User: I want to understand what makes a small binder suit the protein component of bacterial ribonuclease P, which helps the enzyme's RNA mature transfer RNAs. Here are the two chains.
Target, ribonuclease P protein component: MLLVSTIKSSREIDAVFRSAQRSAQPSVIVLASRTPDGRGPEGRVAFVAGKKTGNAVRRNRSKRVLREAVRRTGGPWGGYDIVVIARANTHSATPEGLDHELRRALARLGVAGEPA
Starting binder, 71 residues: EEKETAEQFGMSLEELVSLAKNILKVLVKEEELESVEIESIKPYIEGGRIKVLVTAHLKKGPPIIFTIELQ

Here is the predicted structure of the unmutated complex.
Amino acid sequence: MLLVSTIKSSREIDAVFRSAQRSAQPSVIVLASRTPDGRGPEGRVAFVAGKKTGNAVRRNRSKRVLREAVRRTGGPWGGYDIVVIARANTHSATPEGLDHELRRALARLGVAGEPA
Amino acid sequence: EEKETAEQFGMSLEELVSLAKNILKVLVKEEELESVEIESIKPYIEGGRIKVLVTAHLKKGPPIIFTIELQ
Repeated sequence: MLLVSTIKSSREIDAVFRSAQRSAQPSVIVLASRTPDGRGPEGRVAFVAGKKTGNAVRRNRSKRVLREAVRRTGGPWGGYDIVVIARANTHSATPEGLDHELRRALARLGVAGEPA
Repeated sequence: EEKETAEQFGMSLEELVSLAKNILKVLVKEEELESVEIESIKPYIEGGRIKVLVTAHLKKGPPIIFTIELQ
């Protein structure tokens, strides 16, 4: 078992990530922050589903459809750490809808190139 | 021994904690953020993918549980 037994809140760490920006879309919530120069030059993407979004089957499906949407829209994005968080209806969103929401969120967050 | 698994995910323990806290800011009501505490962060491998199980608790109510899948 691999466990971090006790995680103490660090206010200094919280202050650094306090500037993380978020965009809430109808079927997904996107967080973006700059990758720290010290330890992570490439962009990263994390997919998140909480227990409130459904049972294990729905949570796994939500993460899967989001992973595919990130792949279709060109992620990971260099220089950015991106978190894609499922909402209750993510598992039933259309691929076209998710792609649109994700592109819009990333544009609003300044991660991807501007749409025009 | 606690941190070698975090490096298998390409993240330090501090980065994982920061990631979990940023996610909690989305999942927890603003007025409850000061009372939320991360109870555990458990990396694991499932289906050939690296995943992280996060459990956090509030002063009142059920624990907040979510999984993170790192790409």
How does the starting design sit?

Advisor: Structures and binding outcomes here are all computed; nothing was measured. In the model, the binder uses two main surfaces. Its second helix lies against a greasy patch of the target: I23 packs on V48 and V83, V26 reaches I29, L31 and I85, and N22 and S18 rest on F17. Its third strand pairs, backbone to backbone, with the target strand running from V45 to K51, while F66 and I68 press on V48. Charge matters too, since the target is rich in lysine and arginine here. Binder E69 forms a salt bridge with target R67, and E15 forms one with R44. Less comfortably, binder R49 and K51 sit near target R67 and K63, like charge facing like.

User: Start with E14R + I68L. E14 is on helix 2 and touches nothing steadily; I68 is on strand 3, against target V48. Would this pair disrupt binding to the target?

Advisor: Yes, binding is predicted to be disrupted, to a plain but not drastic degree, so the starting design stays the best design so far. L68 still packs on V48 and R14 still finds no steady partner. The contacts don't really explain the loss, and the two swaps can't be separated.

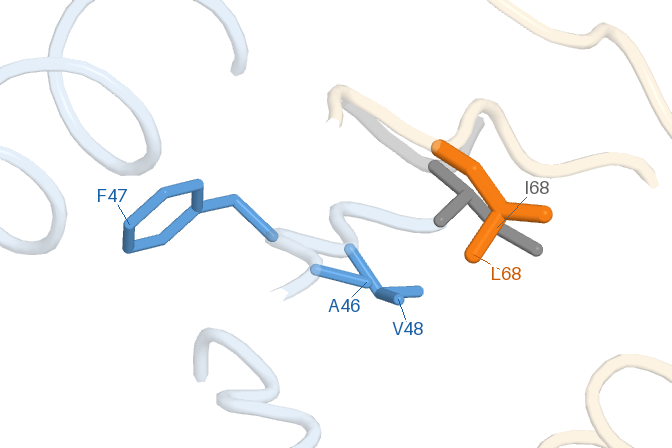
Close-up of I68L, with the old side chain in gray, the new one in orange and target residues A46, F47 and V48 in blue. Each close-up shows one of several predicted models, with close polar atoms joined by dashes; the text counts only contacts that most of the models share.

User: Next, N22A + P43R. N22 is on helix 2, packed on target F17, and P43 is on strand 1 without a steady contact. Does the pair disrupt the binder's association with the target?

Advisor: No, association is predicted to be promoted, and plainly so. Both swaps carry forward. A22 only grazes target L31, and R43 gains no steady contact. Small, nonpolar alanine may simply suit this greasy patch better than polar asparagine, though P43R came along and could share the credit.

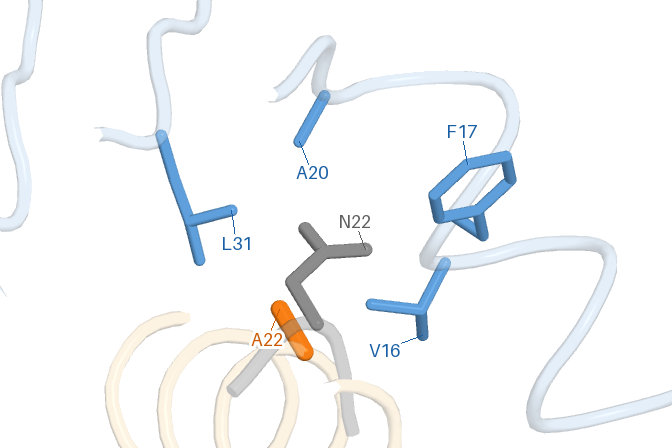
Close-up of N22A, with target residues V16, F17, A20 and L31.

User: Now V17I + L33D + I65G + T67S. V17, on helix 2, brushes target S5; L33, on helix 3, touches nothing steadily. On strand 3, I65 pairs with and packs on K51, while T67 pairs with A49 and hydrogen-bonds to K63. Is this mutant a stronger binder?

Advisor: No, it's predicted to be a weaker binder, by a clear margin, and none of the four is kept. S67 keeps both of T67's contacts, and I17 merely grazes I13 instead. G65 keeps the backbone pairing but has no side chain to pack on K51, which may be part of the cost.

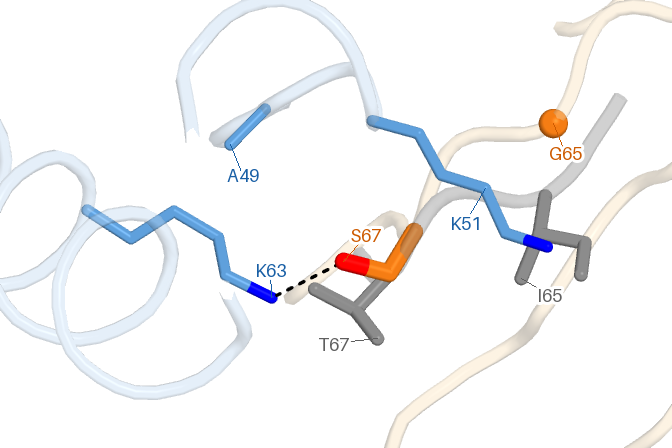
Close-up of T67S and I65G, with target residues A49, K51 and K63.

User: Take E2I + L13R + E15D + L24A. E15, on helix 2, now has its salt bridge with target R39. E2 on helix 1, and L13 and L24 on helix 2, have no steady contacts. Give a verdict: tighter, looser, or same binding?

Advisor: Looser, by a large predicted margin, so the best design so far is unchanged. The whole binder shifts on the target. D15 packs on I13 and no longer bridges to R39; the other three new residues gain nothing steady. Aspartate has the same charge as glutamate but a shorter side chain, which may be why the bridge is lost. Any of the four could have contributed to the shift.

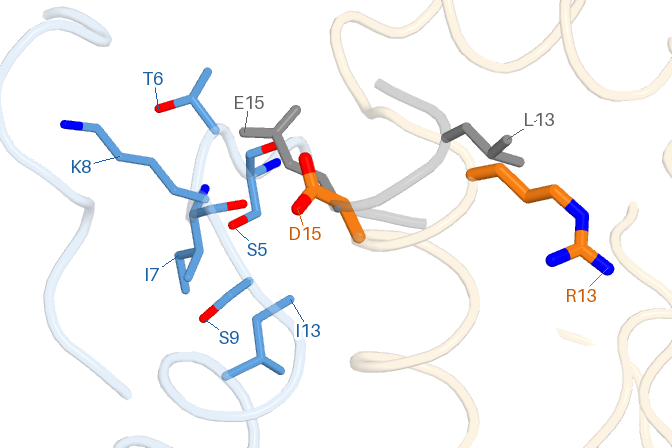
Close-up of E15D and L13R, the old binder laid onto the new pose, with target residues S5, T6, I7, K8, S9 and I13.

User: What about E2W + E39Y? E2 is on helix 1, clear of the target, and E39 is on strand 1, just grazing M1. Does the pair make this binder a weaker binder of the target?

Advisor: No, binding is predicted to be about unchanged, so the earlier design is kept. Neither W2 nor Y39 makes a steady contact. Large aromatic rings can add grip only where they have something to press on, and here they apparently don't.

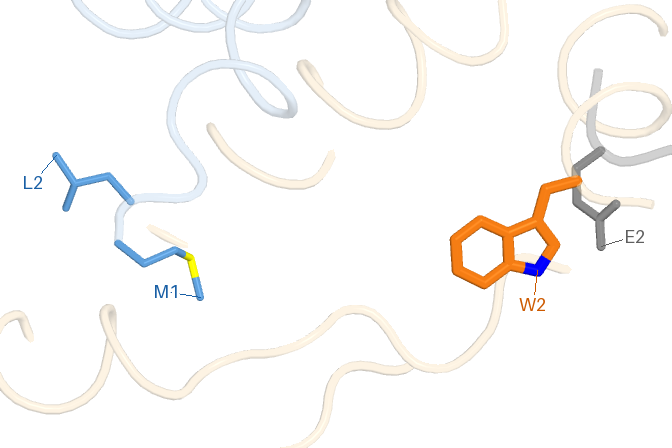
Close-up of E2W, with target residues M1 and L2.

User: Then S40A + F66A. S40, on strand 1, lightly touches M1 and L3; F66, on strand 3, packs on V48. Would you be able to tell me whether the pair damages the interface between this binder and the target?

Advisor: Yes, binding likely suffers, and the predicted drop is large. The model no longer settles on a trustworthy placement, so there are no new contacts to read. Neither swap is kept. A likely reason is that alanine is far too small to replace phenylalanine's contact with V48, although S40A changed at the same time.

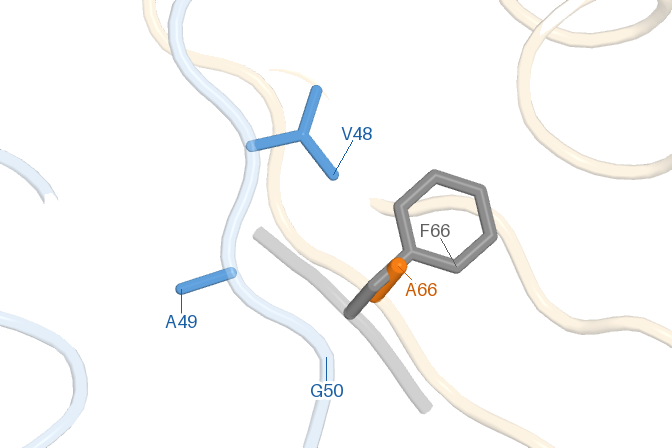
Close-up of F66A, with target residues V48, A49 and G50.

User: Try I23T + I65V + T67S + Q71N. I23 on helix 2 packs on V48 and V83. On strand 3, I65 pairs with and packs on K51, and T67 holds A49 and K63. Q71, at the tail, pairs with V45 and packs on F47. Would this mutant disrupt binding to the target?

Advisor: Yes, binding is predicted to be badly disrupted, again with no reliable placement, so nothing carries forward. I23T is a plausible contributor, since threonine is smaller and more polar than the isoleucine it replaces between two valines. With four swaps made together, that stays a guess.

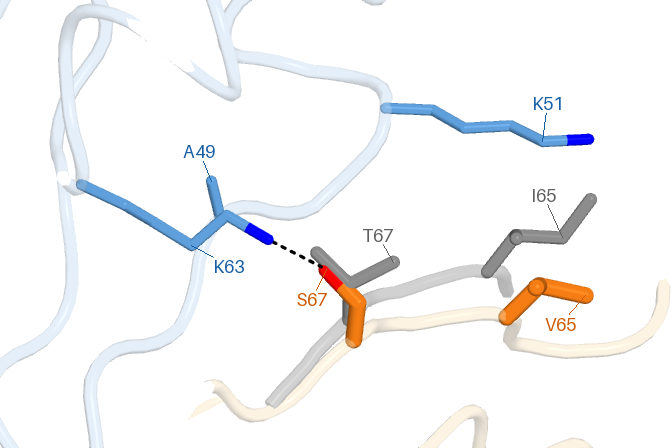
Close-up of T67S and I65V, with target residues A49, K51 and K63.

User: Now K21R + K25R + I41L + T67E. On helix 2, K21 packs on I7 and K25 brushes R22. I41, on strand 1, brushes L2. T67 still pairs with A49 and hydrogen-bonds to K63. Does this mutant disrupt the binder's association with the target?

Advisor: No, association is predicted to be promoted, a plain gain, and all four swaps carry forward. E67 keeps the pairing with A49 and adds a salt bridge to K63. R25 packs on R18, and its side chain hydrogen-bonds to that residue's backbone. R21 has no steady contact, and L41 only grazes V4. Placing a negative charge beside K63 is the most natural explanation, but the swaps weren't tested apart.

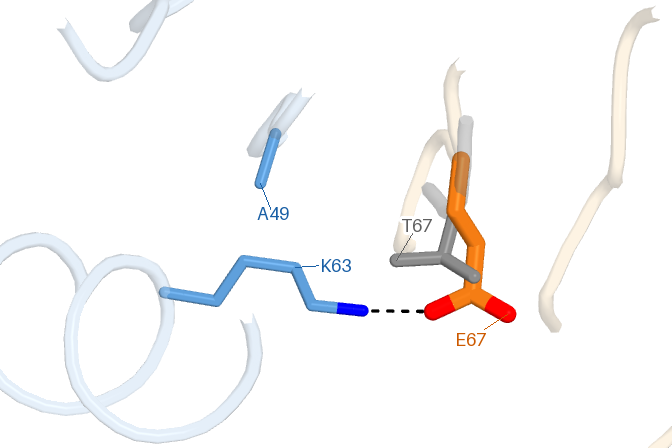
Close-up of T67E, with target residues A49 and K63.

User: Next, M11Y + I65E. M11, in the loop before helix 2, brushes R44; I65, on strand 3, pairs with and packs on K51. Is the mutant a stronger binder?

Advisor: No, it's predicted to bind about as well, so the best design so far stays. Y11 now packs on R44, and E65 keeps I65's contacts while adding a salt bridge to K51. A new charge pair doesn't guarantee a gain; glutamate may pay for it by giving up isoleucine's greasy surface.

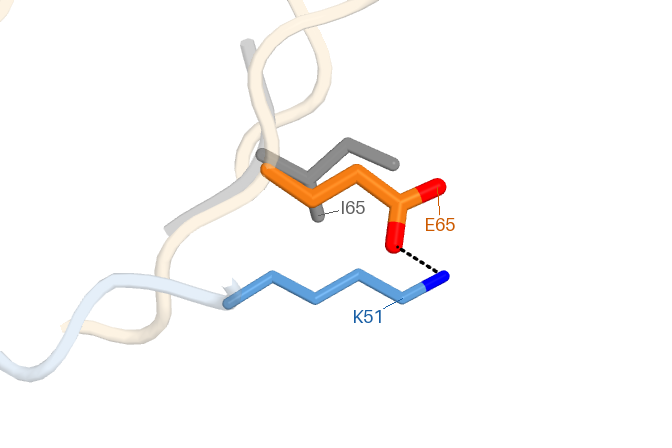
Close-up of I65E, with target residue K51.

User: Consider R43P + Y44M, neighbours on strand 1 and both without steady contacts. Tighter, looser, or same binding?

Advisor: Same, as far as the prediction can tell, and the earlier design is kept. P43 and M44 also lack steady contacts, which fits a small effect. Since this restores the original proline at 43, it hints that R43 wasn't contributing much, though Y44M could be masking something.

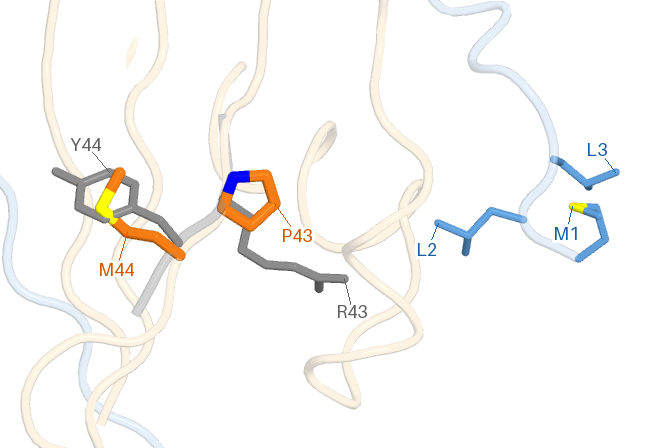
Close-up of R43P and Y44M, with target residues M1, L2 and L3.

User: How about F9E + E15M + A22L + E67W? F9, on helix 1, has no steady contact. On helix 2, E15 bridges to R39 and A22 packs on F17. E67, on strand 3, pairs with A49 and bridges to K63. Does this make the binder a weaker binder of the target?

Advisor: Yes, weaker, by a large predicted margin, and the binder shifts. None of it is kept. M15 only brushes R44, L22 packs on F17 and L31, and W67 keeps just the backbone pairing. Two salt bridges disappear because neither methionine nor tryptophan carries a charge, a probable part of the loss. L22's extra contact evidently doesn't make up for it.

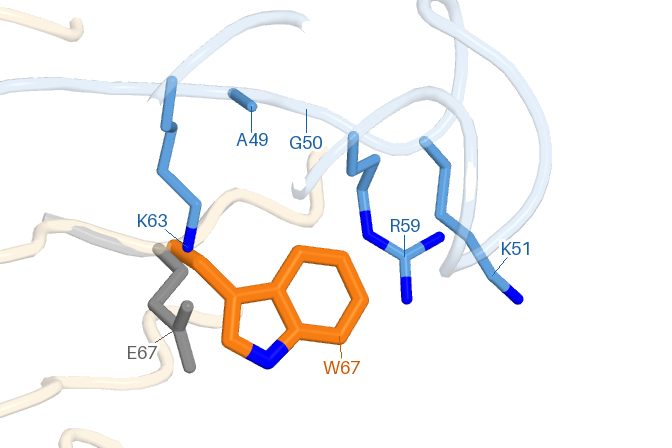
Close-up of E67W, with target residues A49, G50, K51, R59 and K63.

User: Take L19Y + R21K + A22P + I23L, all on helix 2. L19 packs on F17 and V83, A22 on F17, and I23 on V48, V83 and I85; R21 has no steady contact. Can you tell me whether this damages the interface?

Advisor: Yes, binding likely suffers, with a large predicted drop and no dependable placement. The best design so far stands. Proline fits poorly within a helix, so A22P may well disturb the very segment that carries these contacts, but the other three swaps can't be cleared.

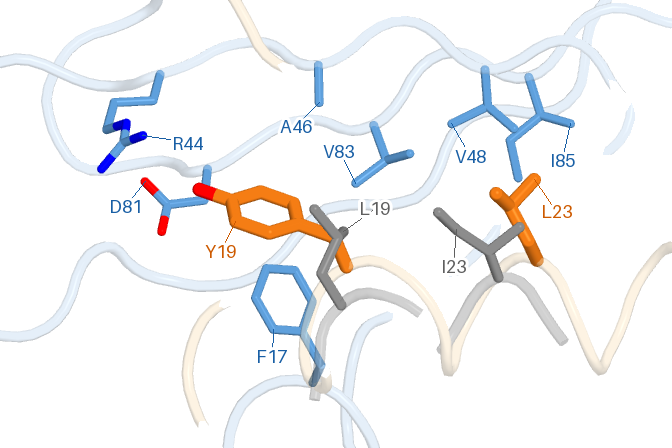
Close-up of L19Y and I23L, the mutant laid onto the earlier design's pose, with target residues F17, R44, A46, V48, D81, V83 and I85.

User: Now I23F + L70Y. I23 sits on helix 2 against V48, V83 and I85; L70, on strand 3, lightly touches V45 and A46. Would this pair disrupt binding to the target?

Advisor: Yes, binding is predicted to be strongly disrupted, and neither swap is kept. F23 still packs on V48 and I85 but loses V83, and the binder shifts, costing L19 its contact with F17 and V26 its contact with I29. Y70 touches what L70 did. Phenylalanine is greasy enough, so its bulk is the likelier problem.

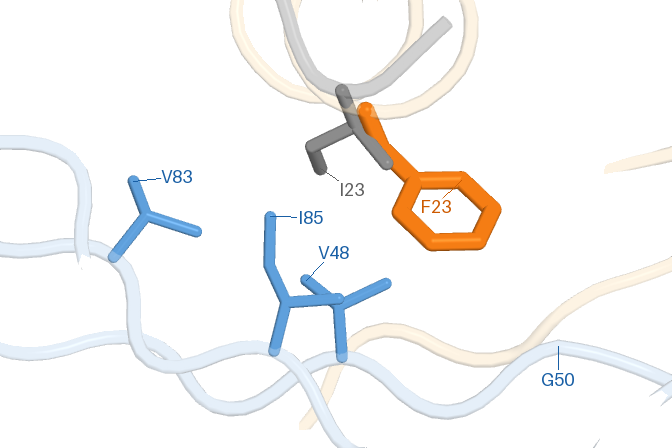
Close-up of I23F, with target residues V48, G50, V83 and I85.

User: Then E1S + L27Y. E1 is at the very start of the chain and L27 is on helix 2; neither has a steady contact. Does the pair disrupt the binder's association with the target?

Advisor: No, association is predicted to be promoted, clearly, and both swaps carry forward. Y27's side chain hydrogen-bonds to the backbone of G50, something leucine cannot do. That is the likeliest source of the gain, since S1 still touches nothing steadily.

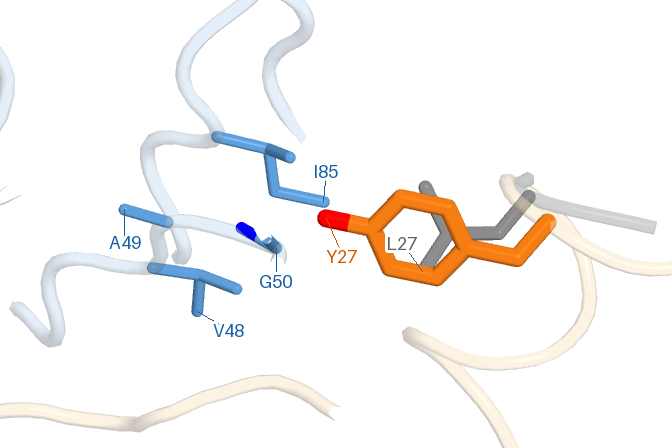
Close-up of L27Y, with target residues V48, A49, G50 and I85.

User: Next, E2Y + T55I. E2 is on helix 1 and T55 on strand 2, both away from the target. Is this mutant a stronger binder?

Advisor: No, it's predicted to be a weaker binder, plainly though not drastically, so the swaps are dropped. Neither new residue makes a steady contact. Elsewhere, R21 loses a salt bridge with D14 and K42 stops packing on V4, while E67 gains a bridge to R59. How two distant swaps would cause that isn't clear from the contacts.

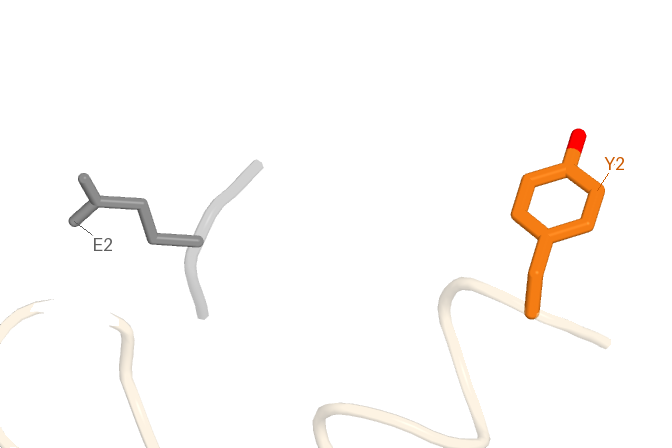
Close-up of E2Y, the old binder laid onto the new pose, with no target residue close enough to be drawn.

User: What of L13Y + E67V? L13, on helix 2, brushes S5; E67, on strand 3, pairs with A49 and bridges to K63. Tighter, looser, or same binding?

Advisor: Looser, by a large predicted margin, with the binder shifted, so the best design so far holds. V67 loses both the pairing and the bridge, only grazing F47, V48 and K63, and Y13 touches nothing steadily. Valine has no charge to offer K63, which probably hurts, though L13Y may add to the damage.

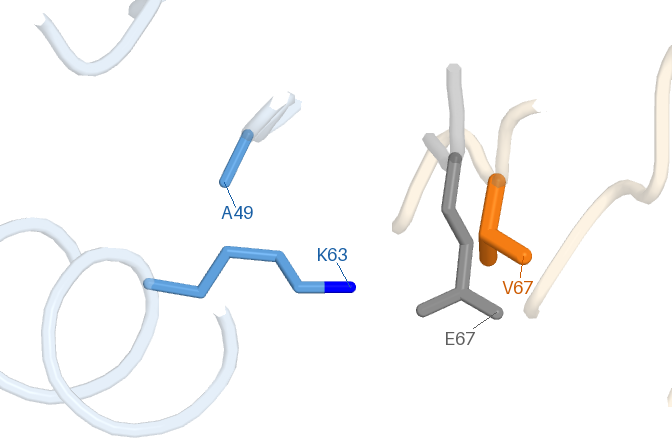
Close-up of E67V, with target residues A49 and K63.

User: And Y27E + F66H? Y27, on helix 2, hydrogen-bonds to the backbone of G50, and F66, on strand 3, packs on V48. Does the pair make this binder a weaker binder of the target?

Advisor: Yes, weaker, with a large predicted loss and no credible placement to inspect. Neither swap is kept. Histidine is smaller and more polar than phenylalanine, so it is probably a poor match for V48, but Y27E may be equally to blame.

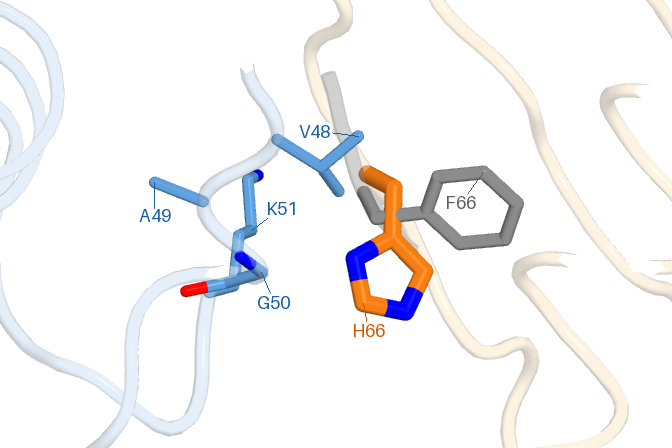
Close-up of F66H, with target residues V48, A49, G50 and K51.

User: So which design comes out on top, and what does this target want from a binder?

Advisor: The overall best is the mutant that brought in E1S + L27Y, on top of N22A + P43R and K21R + K25R + I41L + T67E. It is predicted to bind far better than the starting design, and its interface is modelled with confidence.
Final binder: SEKETAEQFGMSLEELVSLARAILRVYVKEEELESVEIESLKRYIEGGRIKVLVTAHLKKGPPIIFEIELQ

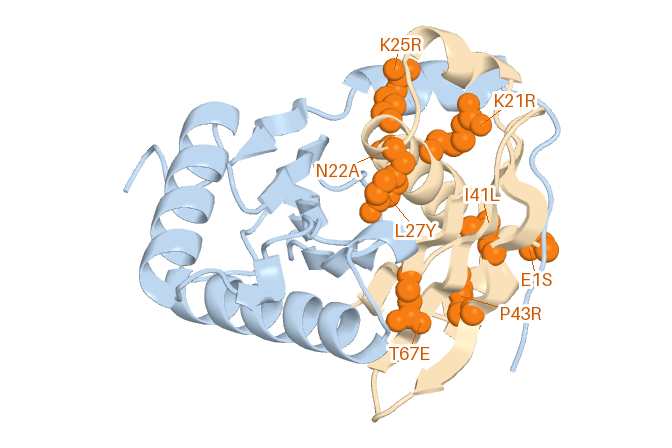
The whole final complex, target in pale blue and binder in pale orange, with the side chains that differ from the start shown as orange spheres.

The predictions favor a greasy helix face that fits closely. Position 23 wants isoleucine, which packs on V48, V83 and I85; threonine, leucine and phenylalanine all appeared in mutants that fared far worse, always with other swaps. Position 22 seems to want something small and nonpolar beside F17: alanine came with a gain, while leucine and proline came with large losses. At 27, tyrosine is favored for its hydrogen bond to the backbone of G50.

On strand 3, position 66 appears to need a large, greasy ring against V48, as both alanine and histidine were in mutants that lost their placement. Position 67 favors glutamate, which pairs with A49 and bridges to K63; uncharged tryptophan and valine coincided with large losses. At 15, glutamate's reach to R39 looks worth keeping, since aspartate and methionine both lost that bridge. Position 65 is more forgiving: isoleucine and glutamate are predicted to do about equally well, whereas glycine gives up the packing on K51.

What to avoid, then, is polar or badly sized side chains in the greasy patch, proline within helix 2, and the loss of negative charge facing the target's lysines and arginines. Binder R49 and K51 still sit near R67 and K63, an untested weak spot. Most swaps were tried in groups, so these are leads to test one at a time, not settled rules.